Designing a minibinder against an Rrf2 family regulator

The target is an Rrf2 family transcriptional regulator from the Patescibacteria group, possibly a single domain of it. The site combines helices and loops from both ends of the chain. All structures and outcomes here are computed predictions, assessed at the interface rather than measured.

Target sequence: MIGLKRETDYAIQLLNFLAAKKKGFSSLKKFADISGISFWFLQKIARKLSLAGMITAGQGIKGGYKLKSAKNLNLLEVIKAMEGRVVFAPCLCEDAVDCAGKNRKCFTKAVSAKINKGMVKMLRGVNIYAA

Starting binder, 81 residues: MLEVFRSFFNLLLQLLRIVKNANKALAEAFARRLKDFVYDIMEEELSKFSKGDDDDEEDEEELERMFEEFLEKFEKIVDDN

Here is the predicted structure of the unmutated complex.
């Protein structure tokens, strides 16, 4: 993974906006106006977050979204929802797609494994909002 | 090898900026966890260069330079208010 998508950045911002309102649904249009992010783009992001079980859609004229629960509201789960596969440090042995240890001094395999394991643990411990 | 660390540092800086933009209080707690994690990795990896008969002395110096640059950028993000 070279970097995170803009969708992921905006998703985290949206979740924090929704977390600020403790009751009821929050307007996606209002957040679009405040943030300067395209309303259409936010609708796409909100759909992904809703499918991942993080937010709930309202209906009718009062439409909008609210947090579904504190469950799955850690940084790891948000990144997974928006990025799909999550590999923070792939094995980058020279010209090798599969770093099977062909080089007895291939340090990237061990380092990449340590980085990936530690990143997953650290990100799982990060709550998106201070509830 | 150096590419792995370059990618790792860039990703961490991006993450820190994203978290800070979303929630400053969360960013401070996250920054501490992130810094501890990076130090643990770097202490181990740099120690391997010092103890080994590794002919990667230029790589060790470059990794140290990259780590120092990362820390400078990291602290800048943390202190940017």
């Amino acid at each position: 993974m070279i970097g995170l998508k803009r969708e992921t950045d905006y998703a985290i911002q949206l979740l924090n906006f929704l977390a600020a309102k403790k009751k009821g649904f929050s307007s996606l249009k209002k957040f679009a106006d405040i943030s300067g992010i395209s309303f259409w783009f936010l609708q796409k992001i909100a759909r992904k977050l809703s499918l991942a079980g993080m937010i709930t859609a309202g209906q009718g004229i009062k439409g909008g979204y609210k947090l579904k629960s504190a469950k799955n509201l850690n940084l790891l789960e948000v990144i997974k929802a928006m990025e799909g596969r999550v590999v923070f440090a792939p094995c980058l042995c020279e010209d090798a797609v599969d770093c099977a240890g062909k080089n007895r001094k291939c340090f990237t395999k061990a380092v990449s494994a340590k980085i990936n394991k530690g990143m997953v643990k650290m990100l799982r411990g990060v709550n998106i909002y201070a509830a | 090898m150096l590419e792995v660390f370059r990618s790792f540092f860039n990703l961490l800086l991006q993450l820190l900026r994203i978290v800070k933009n979303a929630n400053k209080a969360l960013a401070e707690a996250f920054a501490r966890r992130l810094k501890d994690f990076v130090y643990d990795i770097m202490e181990e990896e740099l120690s391997k260069f010092s103890k080994g008969d590794d002919d990667d002395e230029e790589d060790e110096e470059e990794l140290e330079r990259m780590f120092e640059e990362f820390l400078e950028k990291f602290e800048k993000i943390v202190d940017d208010n």

At the start, the binder's first helix runs past the target's V111, I115, M119 and L4, while its second lies along the target's K114 to I128.

Round 1 makes R33A/E72R, and predicted binding holds level. The binder's R33 lies against the target's M122, which alanine hardly reaches, while position 72 has no stable contact either way. That arginine contact seems dispensable here, and the starting design stays.

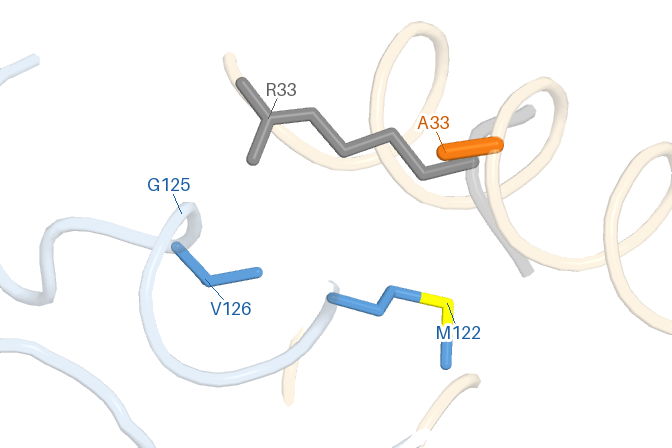
R33A near the target's M122, G125 and V126, with the old side chain gray, the new one orange and target residues blue. Here and below, any dashes link polar atoms that lie close in one sampled model; the text follows the consensus of the predictions, so the two can differ.

Round 2, F5L/F30Y/F37L, probably leaves binding just as tight. On the target, L5 still meets V111, Y30 keeps the phenylalanine's partners, and L37 gives up I115 but holds G118, M119 and M122. These conservative swaps appear tolerated, but are not kept.

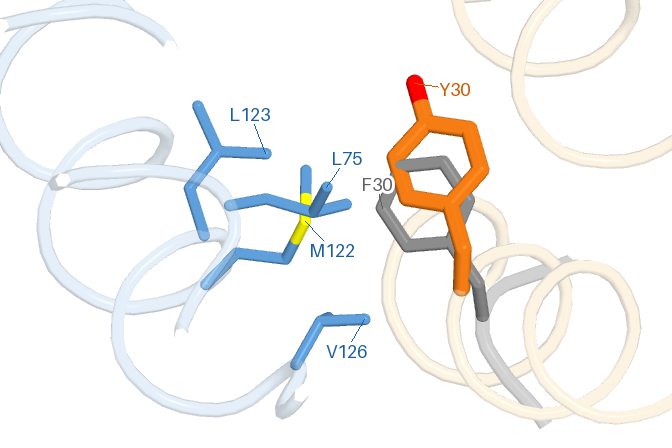
F30Y beside the target's L75, M122, L123 and V126.

In round 3, V4T/L12V/F37Y ranks below the start for predicted binding. The shorter V12 no longer reaches the target's M119. T4 and Y37 make new hydrogen bonds to target backbone, which apparently do not offset lost packing and the loss of the binder's N23 hydrogen bond to the target's N16.

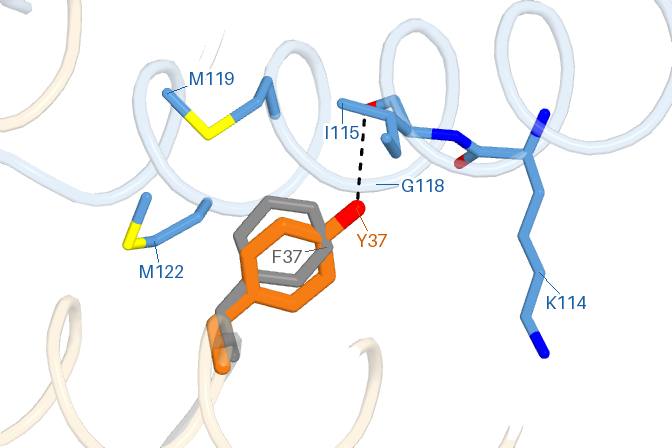
F37Y among the target's K114, I115, G118, M119 and M122.

Round 4 brings L26Y/F30Y/F37M/E44Q, and predicted binding falls sharply. Y26 loses the target's N127 and I128, Y30 its M122 and L123, and M37 its I115 and G118. Neutral Q44 cannot keep the salt bridge to the target's K114. The second helix loosens throughout, so the blame cannot be apportioned.

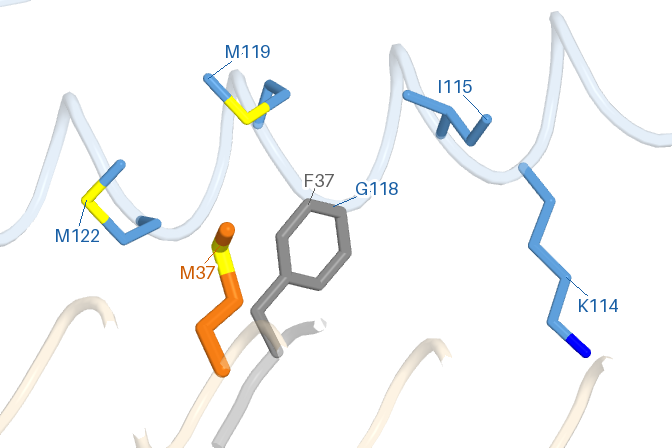
F37M with the target's K114, I115, G118, M119 and M122.

Round 5, V4L/F8Q/I18R/F30Y, probably weakens binding. Q8 trades the target's I115 for contact and a backbone hydrogen bond with its F88, and R18 loses the target's D9 and I12. L4 of the binder moves to the target's S112 and I115, and Y30 keeps its partners. Polar groups replacing hydrophobic ones at 8 and 18 are the likelier cost.

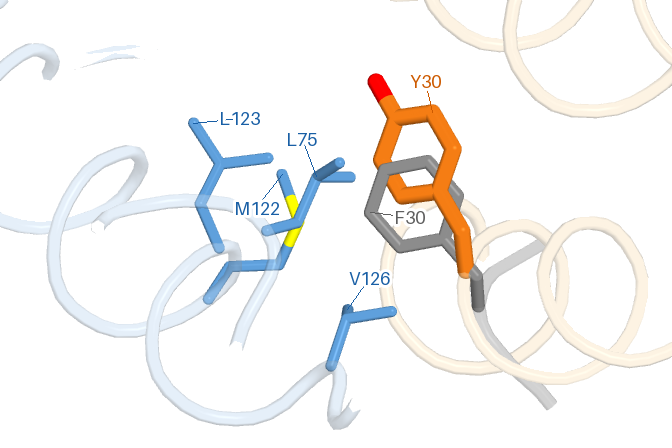
F30Y against the target's L75, M122, L123 and V126.

In round 6, L26M/A29K ranks above the start for predicted binding. M26 keeps the target's V126 and I128 and exchanges N127 for L75, while K29 only grazes its A131. A flexible, unbranched methionine may fit this hydrophobic patch better, though the edits are not tested apart. The pair carries forward as the best design so far.

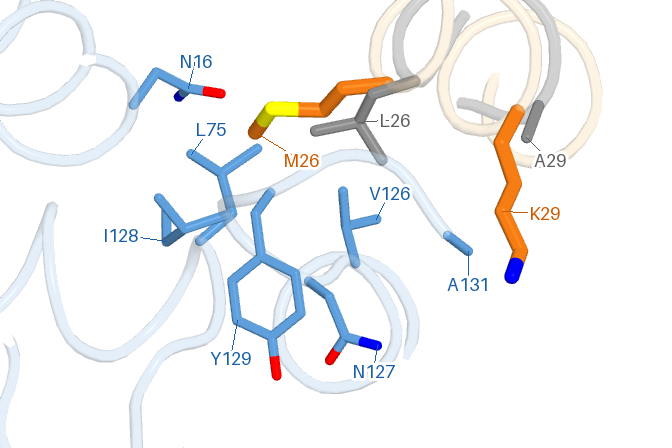
L26M and A29K near the target's L75, V126, N127, I128 and A131.

Round 7 makes V4I/L11Q/Q14F/M26T, and predicted binding drops. I4 adds the target's T108, but Q11 leaves the target's L4, and F14 cannot form the glutamine's hydrogen bond to that residue's backbone. T26, short and polar, surrenders the methionine's packing. Any of these losses could contribute.

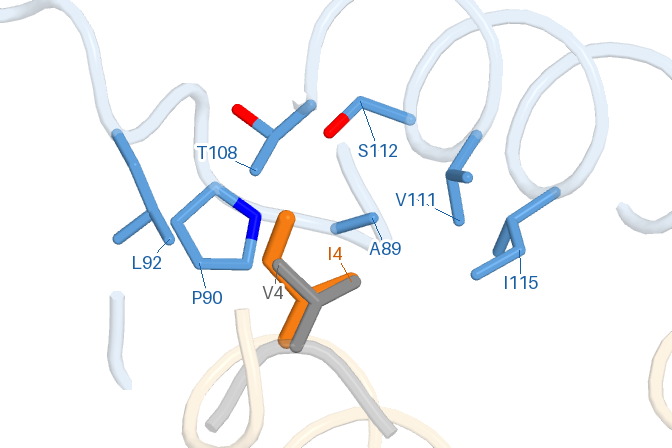
V4I near the target's L92, T108 and V111.

Round 8, F8H/F37V, probably makes binding much weaker. H8 keeps the target's I115 and picks up A89 but loses M119, and V37 retains only the target's G118. The phenylalanines cover a hydrophobic helix face, which a polar ring and a small branched side chain presumably leave poorly buried.

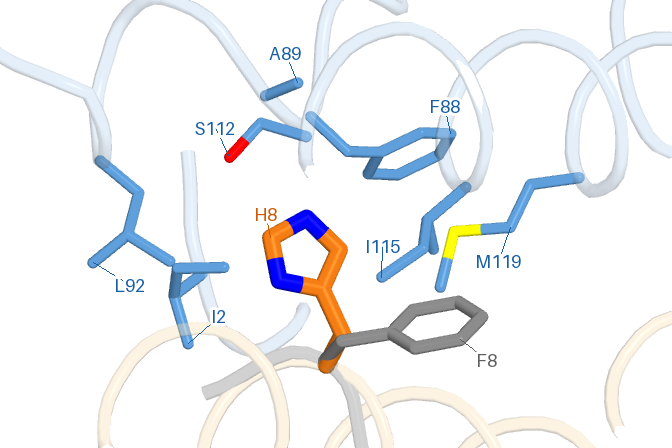
F8H among the target's F88, A89, I115 and M119.

In round 9, A22V/N23L/A25V/F30Y ranks far below the best design so far for predicted binding. V22 adds the target's N16, but L23 cannot hydrogen bond to it and meets the target's I128 instead. V25 has no stable contact, Y30 loses the target's L75 and L123, and the binder's M26 comes off V126 and I128. Extra bulk around the turn may disturb how the second helix sits.

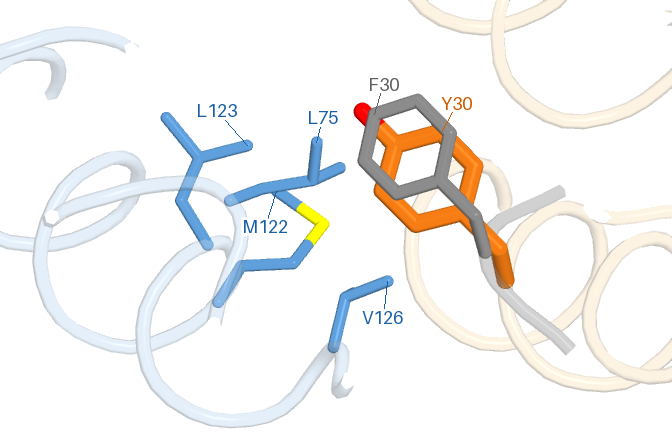
F30Y near the target's L75, M122, L123 and V126.

Round 10 brings R6K/L15I/L34V/E57R, and predicted binding rises. I15 keeps the target's L4 and adds L123, V34 still meets its M122, and positions 6 and 57 have no lasting contact. The binder's F5, F8 and L11 gain the target's I115, M122 and M119 respectively, although F30 loses L75 and M122. The first helix may be seating more closely. All four edits carry forward.

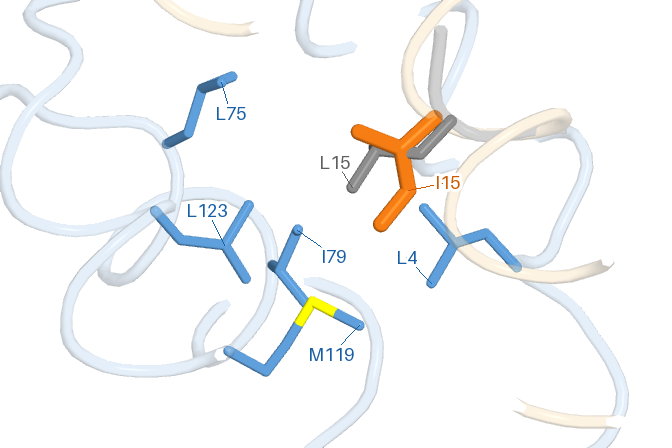
L15I among the target's L4, L75, I79, M119 and L123.

Round 11, F8E/V19W/K48S, probably weakens binding greatly. W19 extends from the target's L75 to I12, V126 and I128, and S48 removes a positive charge near its K114, both attractive on paper. E8, however, loses the target's M122 and sets a carboxylate against I115 and M119. Burying that charge is the likeliest penalty, though tryptophan's bulk may matter too.

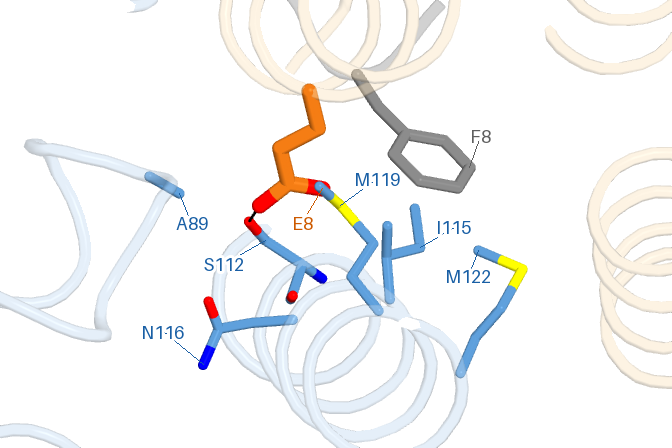
F8E beside the target's I115, M119 and M122.

In round 12, A22S/V34I ranks lower for predicted binding than the best design so far. A22 rests on the target's Q13 and V34 on its M122, and both replacements only brush their neighbours. The binder's F8 also loses the target's M122. Even an added hydroxyl or methyl may upset the fit.

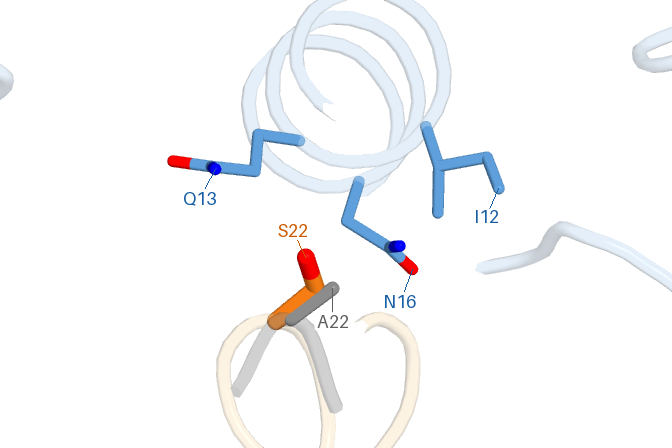
A22S near the target's I12, Q13 and N16.

Round 13 makes Q14Y/I41T, and predicted binding declines. Y14 still touches the target's L4 but loses G3 and the backbone hydrogen bond, much as phenylalanine did. T41 contacts the target's K114, which isoleucine hardly reached. The missing hydrogen bond is a plausible cause.

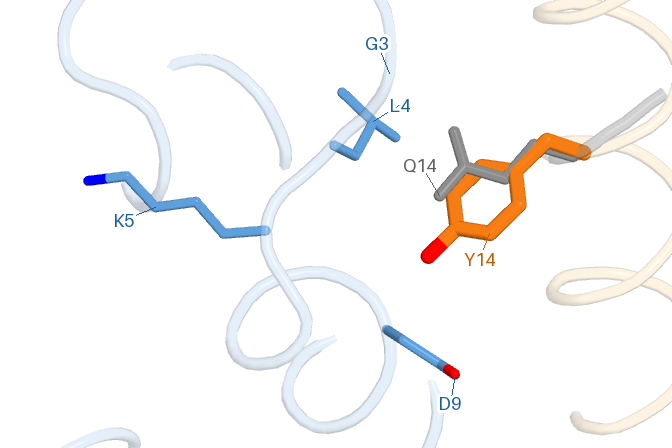
Q14Y beside the target's G3, L4, K5 and D9.

Round 14, Q14R/I15L, probably loosens binding. R14 skims the target's L4, K5 and D9 without the glutamine's hydrogen bond. Restoring leucine at 15 drops the target's L123, and the binder's F5 and F8 lose the contacts gained in round 10. That hints at a role for isoleucine without isolating it.

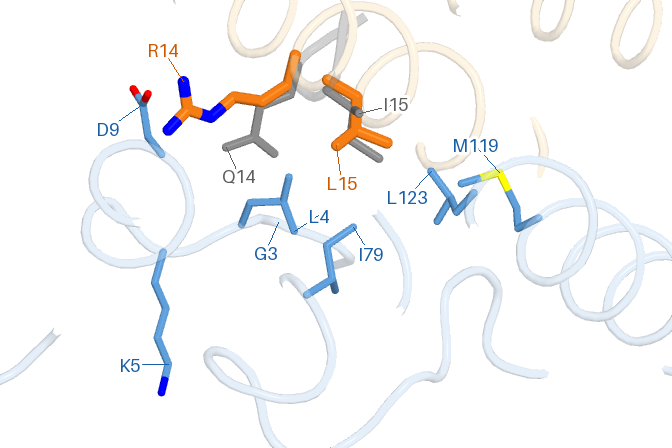
Q14R and I15L near the target's G3, L4, D9 and L123.

In round 15, R33K/V34P/I41L/D53G falls below the best design so far in predicted binding. K33 keeps the target's M122 but lacks the hydrogen bond R33 now makes to the G125 backbone. P34 also keeps that methionine, yet proline may distort the helix. L41 sits more firmly on the target's K114 and I115, and position 53 makes no stable contact.

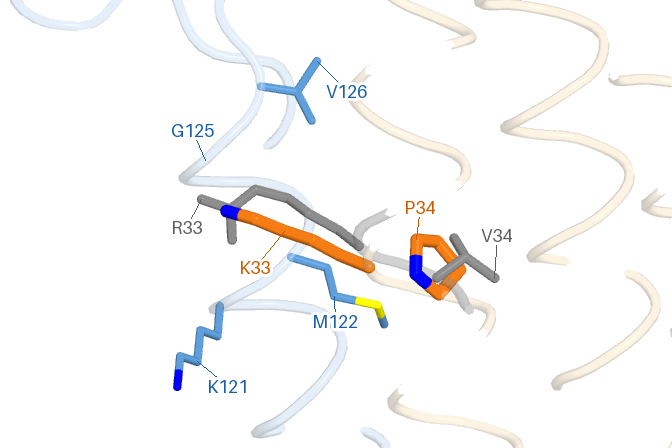
R33K and V34P near the target's K121, M122, G125 and V126.

Round 16 brings S7N/D55K/E64K, and predicted binding improves. None of these positions holds a target contact before or after, and the only gain is the binder's E45 meeting the target's V111. The contacts do not really explain the result, though reducing the binder's negative charge might contribute. All three edits carry forward.

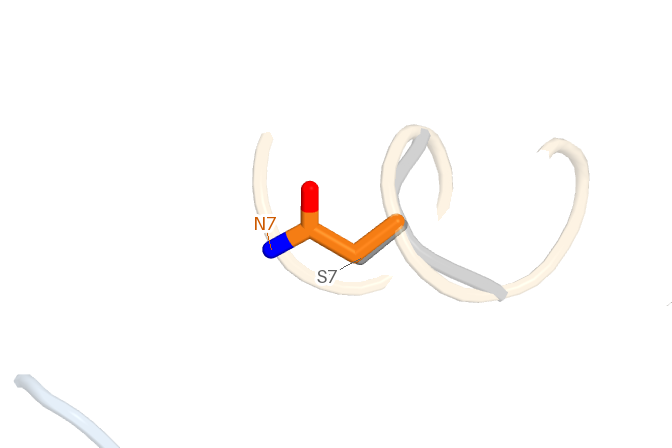
S7N, with no target residue close enough to be drawn.

Round 17, V19A/M26F/F37H/E44M, probably leaves binding weaker. F26 adds the target's I12 and L75, but A19 withdraws from L75. H37 shifts from the target's I115 and G118 toward K121, and M44 replaces the salt bridge to its K114 with simple packing. The losses appear to outweigh the ring's extra reach.

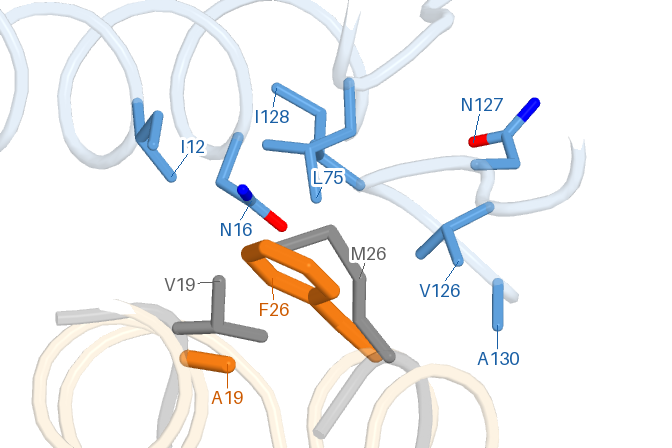
M26F and V19A near the target's I12, L75, V126 and I128.

The overall best is the round 16 design, combining L26M/A29K, R6K/L15I/L34V/E57R and S7N/D55K/E64K. It ranks far above the start for predicted binding, and its modelled interface is a confident one.

Final binder: MLEVFKNFFNLLLQILRIVKNANKAMAEKFARRVKDFVYDIMEEELSKFSKGDDKDREDEEELKRMFEEFLEKFEKIVDDN

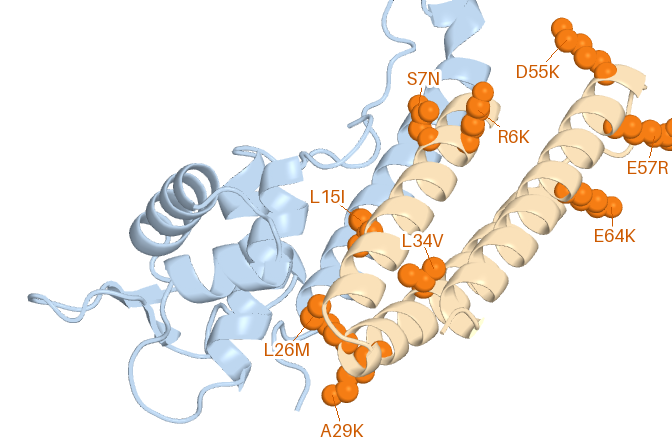
The whole final complex, with the target pale blue, the binder pale orange and side chains that differ from the start as orange spheres.

The predictions favor broad hydrophobic cover of the target's I115, M119, M122 and L123, supplied by the binder's F5, F8, L11, L12, I15, F30, V34 and F37. Phenylalanine is favored at 8, where every polar replacement belongs to a poorer design. Leucine at 5 and 37 and tyrosine at 30 are tolerated in one combination, without gain. Toward the target's V126 and I128, methionine is the favored side chain at binder position 26, with alanine at 22 near the turn.

Around that core, the predictions favor specific polar partners: the binder's Q14 for the backbone of the target's L4, N23 for its N16, and E44 and E45 for its K114. They argue against charge or polarity on the hydrophobic face, shrinking 12, 19 or 37 too far, crowding the turn, and proline within the second helix. Since every round changes several residues together, these preferences are inferences from combinations.